# Exploring a nanobody interface with YbaB

The target is the nucleoid-associated protein YbaB from Nocardia.

Target sequence: MVTDFAALEADATAQIHRMRRLAEDIAAIKVDHTSDDATVTAVVDGAGRLLDLRLTEGISRLSPTEFDSAVVTAASVAAQRALAVRGGLVEDFNSKVNKQQQGEQ

Starting nanobody, numbered sequentially along the chain: QVQLQESGGGLVQAGGSLRLSCAGSGRFNINNLIAWFRQAPGKEREFVSSIFLLNNHQVYRDSVKGRFTIARDNAANAVYLQMNSLKPEDTAVYYCAAIDLVTLETYWGQGTQVTVSS

All structures and outcomes described here are computed predictions, and none has been measured experimentally.

## Variant 1: H57N, V59T, T106N

In the starting nanobody, our first template, H57 grazes target L53 and R54, V59 rests on target L55, and T106 hydrogen-bonds to target D68. What do H57N, V59T and T106N do together?

Prediction: The modelled interface deteriorates sharply, leaving no reliable binding pose. A more polar neighbor for target L55 may contribute. The template stays.

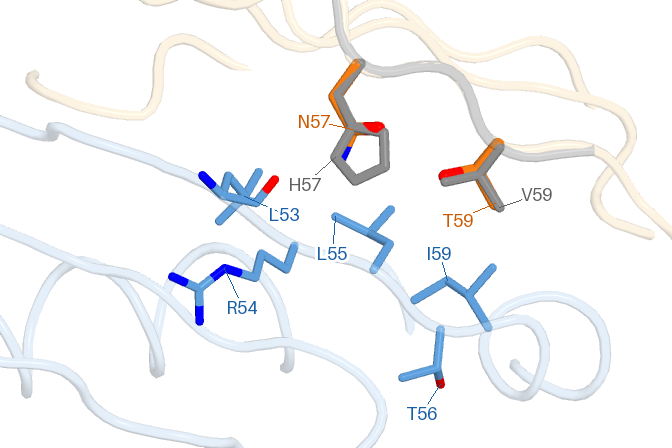
V59T and H57N overlaid on the template's pose near target L53, R54 and L55, with old side chains gray, new ones orange and target residues blue. Only one of the repeated predictions is pictured each time, with dashes for its possible hydrogen bonds; a bond that most other predictions lack is treated as absent in the text.

## Variant 2: F52R, I99L, L104F

Binder F52 lies against target L50, D52 and L53, I99 against target F67 and V71, and L104 against target V72. How do F52R, I99L and L104F fare?

Prediction: They are strongly disfavored by the calculation and are dropped. The pose is uncertain, but arginine's charge plausibly suits the target's leucines poorly.

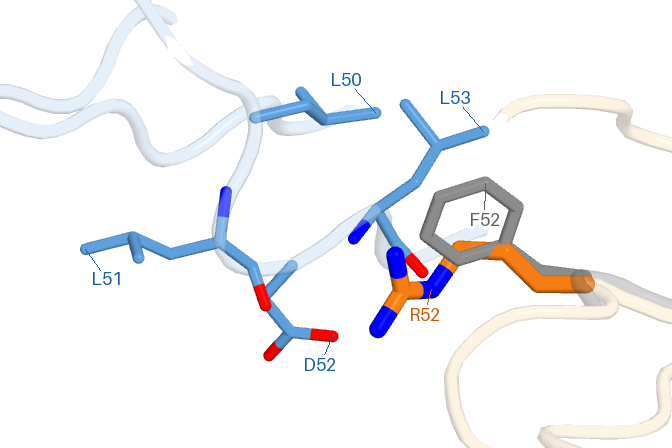
F52R superimposed on the template's pose beside target L50 to L53.

## Variant 3: F52Y, L101K, T106S

Binder F52 and L101 share target L50 and L53, while T106 bonds to target D68. What follows from F52Y, L101K and T106S?

Prediction: This variant is expected to be a much weaker binder and cannot be placed reliably. Burying lysine among leucines could be costly. The template is unchanged.

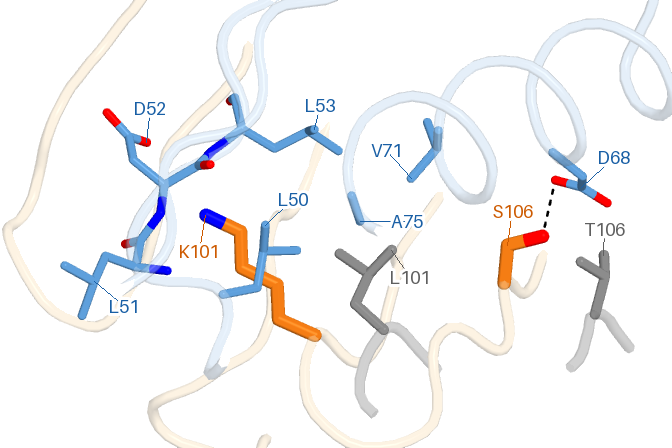
L101K and T106S with target L50, L53 and D68.

## Variant 4: S50Y, N55K, H57M

Binder S50 brushes target L55, N55 hydrogen-bonds to target D52, and H57 skims target L53 and R54. What happens with S50Y, N55K and H57M?

Prediction: The set is computed to be highly unfavorable, with no dependable pose, and is discarded. Tyrosine may crowd the interface, or lysine may fail to reproduce asparagine's hydrogen bond.

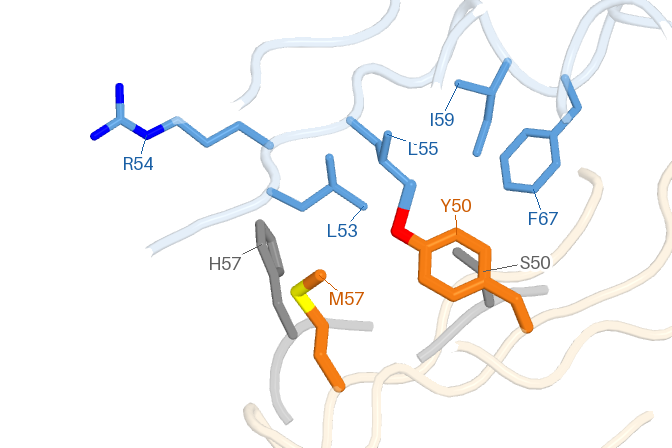
S50Y and H57M near target L53, R54 and L55.

## Variant 5: L54R

Binder L54 makes a hydrophobic contact with target L51. What does L54R do alone?

Prediction: The variant is inferior by the score, so the template stands. Arginine touches target L50 and L51 and hydrogen-bonds to the L50 backbone. These added contacts do not explain the decline.

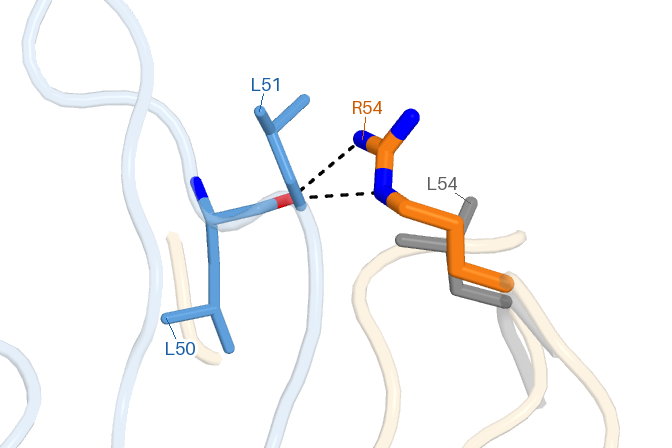
L54R beside target L50 and L51.

## Variant 6: L33V, L54V, L104I

Binder L33 meets target L53, F67 and V71, L54 meets target L51, and L104 meets target V72. How does the interface respond to L33V, L54V and L104I?

Prediction: The modelled interface deteriorates greatly, no clear pose emerges, and the template is kept. All three replacements remain hydrophobic but branch closer to the backbone, so shape or reach may matter.

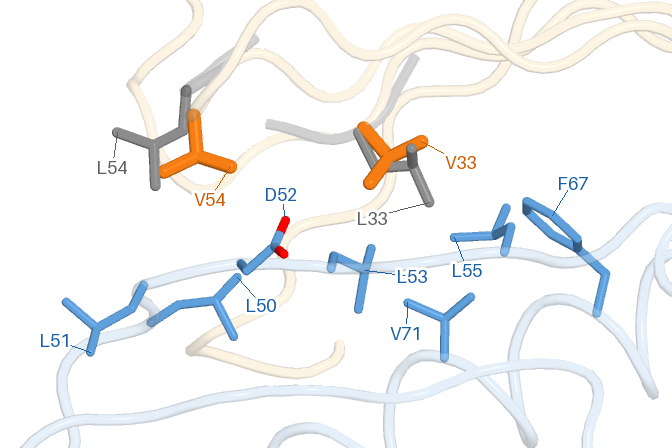
L33V and L54V overlaid on the template's pose near target L51, L53, F67 and V71.

## Variant 7: L104D

Binder L104 sits against target V72. What is the effect of L104D?

Prediction: A weaker binder is expected, and leucine stays. Aspartate still contacts target V72, which binder L101 now reaches too. The likely cost is pulling a charged group partly out of water against a nonpolar side chain.

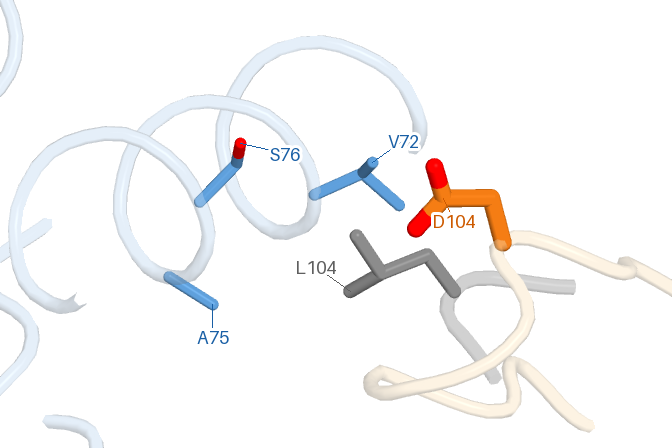
L104D with target V72, A75 and S76.

## Variant 8: F52T, L54S, L104I

Binder F52 and L54 together cover the target stretch from L50 to L53, and L104 touches target V72. Where do F52T, L54S and L104I lead?

Prediction: The calculation heavily disfavors them and finds no trustworthy pose. Small polar side chains probably cover the target's leucines poorly. Nothing carries forward.

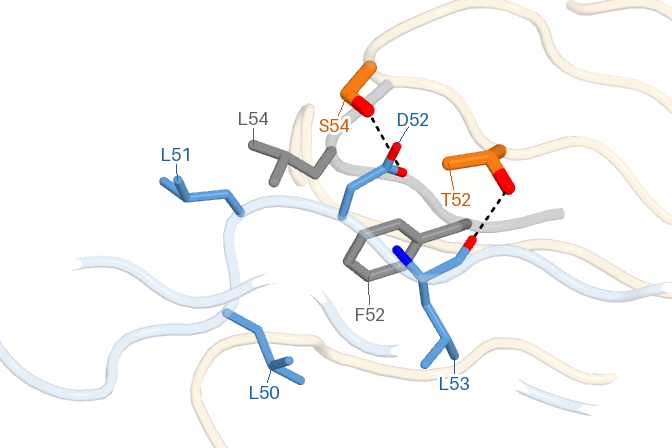
F52T and L54S along target L50 to L53.

## Variant 9: S50W, I99N, L101M

Binder S50 scarcely reaches target L55, I99 contacts target F67 and V71, and L101 contacts target L50 and L53. What comes of S50W, I99N and L101M?

Prediction: Far inferior by the score and without a settled pose, this variant is set aside. Tryptophan may be too bulky, or asparagine too polar for the target helix.

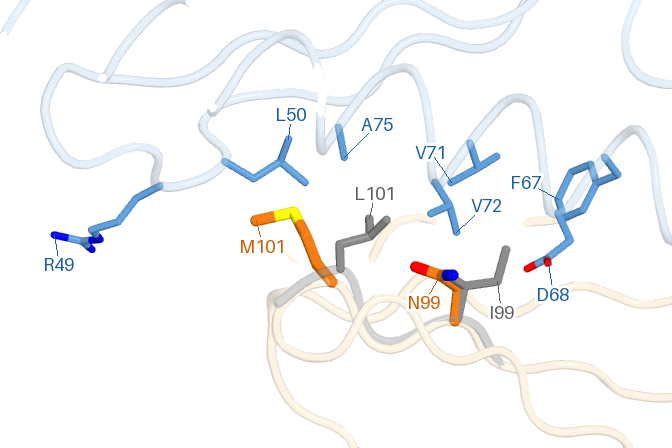
L101M and I99N superimposed on the template's pose near target L50, F67 and V71.

## Variant 10: F52V, V59F, T106D

Binder F52 covers target L50, D52 and L53, V59 touches target L55, and T106 bonds to target D68. How do F52V, V59F and T106D compare?

Prediction: Together they are computed to be very unfavorable, and the pose is unresolved. Possible causes are losing the ring at binder position 52 and placing a negative charge beside target D68. The template remains.

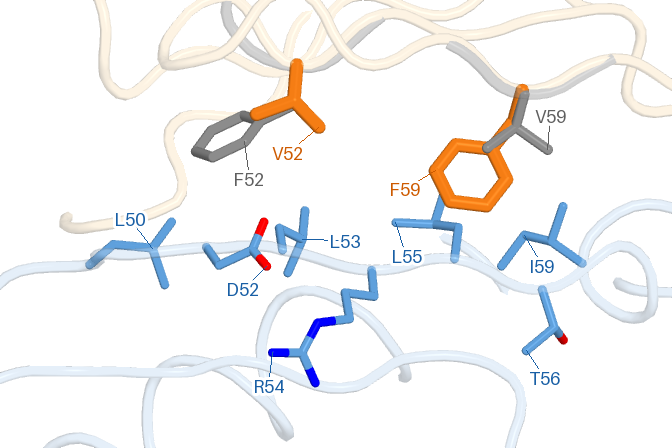
V59F and F52V overlaid on the template's pose near target L50, L53 and L55.

## Variant 11: L54R, V59L, L101F

Binder L54 rests on target L51, V59 on target L55, and L101 on target L50 and L53. What results from L54R, V59L and L101F?

Prediction: The modelled interface improves, and this variant becomes the template. Each position keeps its partners, while R54 adds a hydrogen bond to the target L50 backbone, L59 reaches target T56 and I59, and F101 extends to target V71 and A75.

Elsewhere, binder F52 gains target L51 and H57 bonds to target D52, while binder L33, A35 and F47 lose their packing against target V71, F67 and S60, respectively. Since L54R alone is unfavorable, the larger hydrophobic side chains at 59 and 101 are the likelier source of the gain, though neither is isolated here.

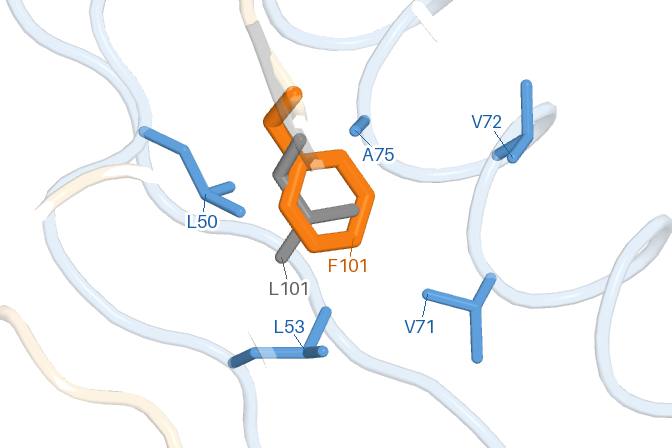
L101F among target L50, L53, V71 and A75.

## Variant 12: L33V, L59F, F101I

Binder L33 now touches target L53 and F67, L59 touches target L55, T56 and I59, and F101 spans target L50, L53, V71 and A75. What do L33V, L59F and F101I bring?

Prediction: The combination is favored by the calculation and becomes the template. V33 keeps only target L53, I101 keeps only target L50, and F59 retains leucine's partners. Binder I99 picks up target F67 and D68. The ring at 59 may fill its site better, but the contacts do not clearly explain the gain.

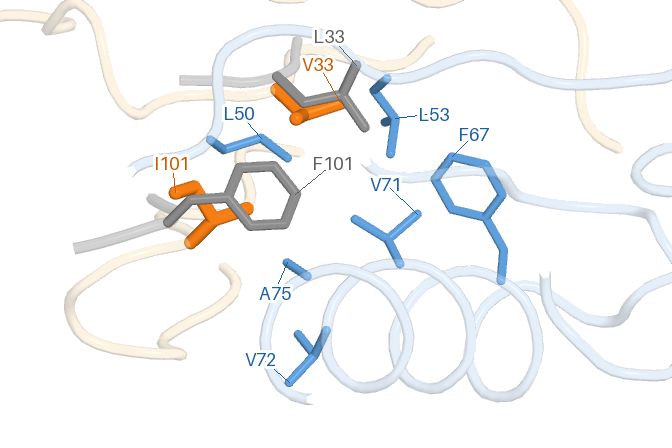
F101I and L33V with target L50, L53, F67 and V71.

## Variant 13: I101F

Binder I101 contacts only target L50. What happens when I101F puts the ring back?

Prediction: This variant is expected to be a stronger binder and takes over as template. F101 touches target L50, V71 and A75, although binder I99 loses target F67 and D68. This single change shows a preference for phenylalanine over isoleucine, probably because the ring bridges the target's loop and helix. It also suggests that the previous variant advances despite F101I.

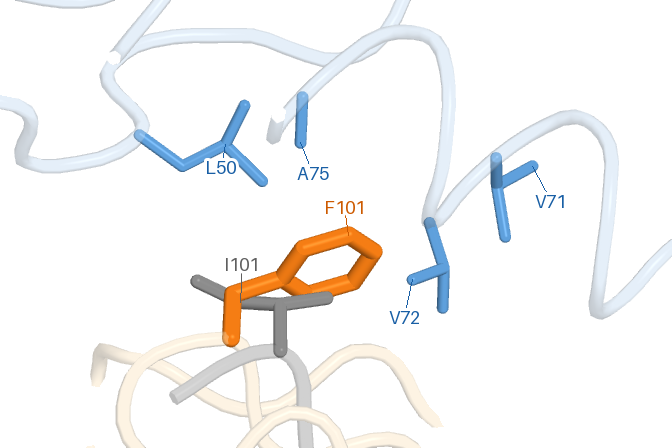
I101F beside target L50, V71, V72 and A75.

## Variant 14: R54Y

Binder R54 hydrogen-bonds to the target L50 backbone and lies against target L51 and the similarly charged R49. How does R54Y fare?

Prediction: The change is computed to be strongly unfavorable, with no credible pose, so arginine stays. A rigid ring may fit poorly where flexible arginine reaches the backbone, outweighing any relief of charge repulsion.

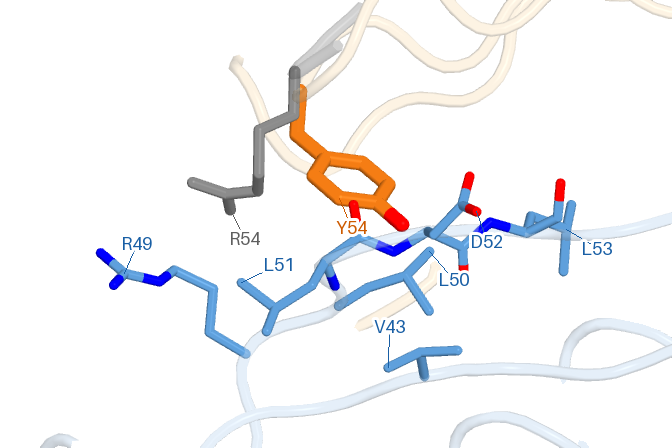
R54Y superimposed on the template's pose near target R49, L50 and L51.

## Variant 15: A35Y, F59L, F101M

Binder A35 grazes target F67, F59 covers target L55, T56 and I59, and F101 meets target L50, V71 and A75. What follows from A35Y, F59L and F101M?

Prediction: A far weaker binder is expected, its placement is uncertain, and the template holds. Leucine at 59 is tolerated earlier, so crowding by tyrosine or losing the ring at 101 seems more likely responsible.

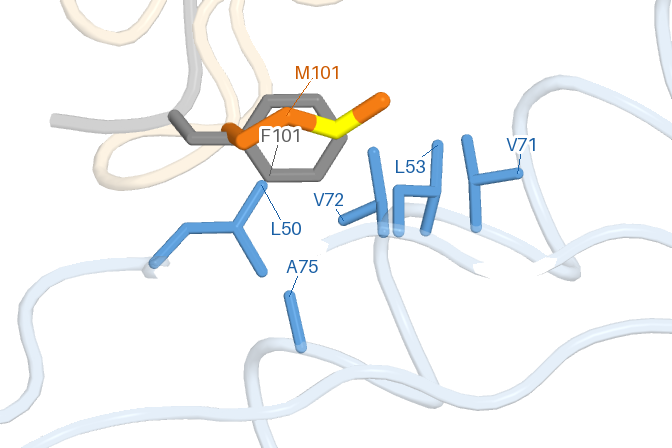
F101M overlaid on the template's pose near target L50, V71 and A75.

## Variant 16: R54V, L104N, T106V

Binder R54 bonds to the target L50 backbone, L104 touches target V72, and T106 bonds to target D68. What do R54V, L104N and T106V do?

Prediction: The variant is markedly inferior by the score, lacks a reliable pose and is not kept. Valine side chains can make neither hydrogen bond, and asparagine is a polar partner for target V72, so any of the three could contribute.

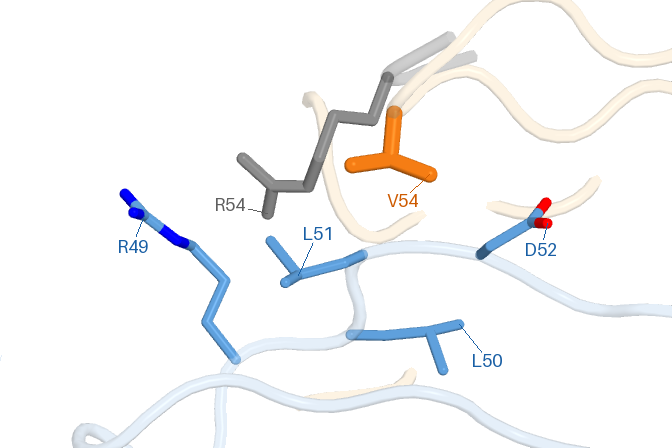
R54V superimposed on the template's pose beside target R49 to D52.

## The final design: L33V, L54R, V59F, L101F

Variant 13 is the best overall. It has a confidently modelled interface and is expected to be a much stronger binder than the starting nanobody.

Final sequence: QVQLQESGGGLVQAGGSLRLSCAGSGRFNINNVIAWFRQAPGKEREFVSSIFLRNNHQFYRDSVKGRFTIARDNAANAVYLQMNSLKPEDTAVYYCAAIDFVTLETYWGQGTQVTVSS

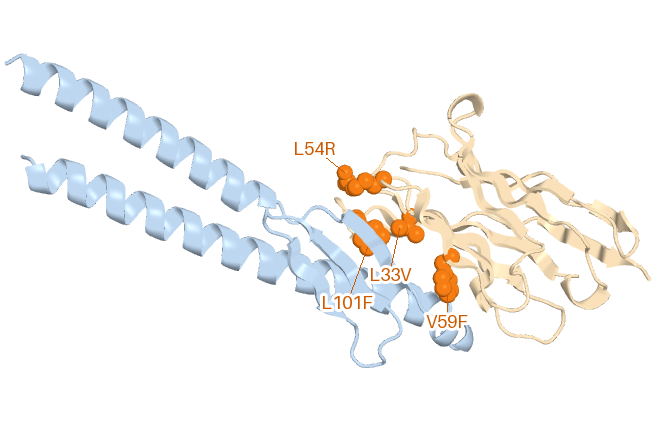
The whole final complex, with the target pale blue, the binder pale orange and side chains that differ from the start as orange spheres.

## What this target wants from a binder

The predictions favor broad hydrophobic coverage of the target's leucine-rich strand and neighboring helix. The clearest preference is for phenylalanine at binder position 101, spanning target L50, V71 and A75. Binder F59, over target L55, T56 and I59, is favored jointly with V33. Binder F52 covers target L50 to D52, L104 gives target V72 a nonpolar partner, and framework residues F37, R45, F47 and W108 cover the patch around target P64 and F67.

Hydrogen bonds accompany this packing: binder N55 and H57 to target D52, T106 to target D68, and R54 to the target L50 backbone, though arginine's introduction is favored only alongside other changes.

In the binder, the predictions argue directly against aspartate at 104 and tyrosine at 54. More tentatively, because these changes come only in groups, they disfavor replacing F52 or T106, adding large rings at 35 or 50, and putting polar or charged side chains at 59, 99 or 101.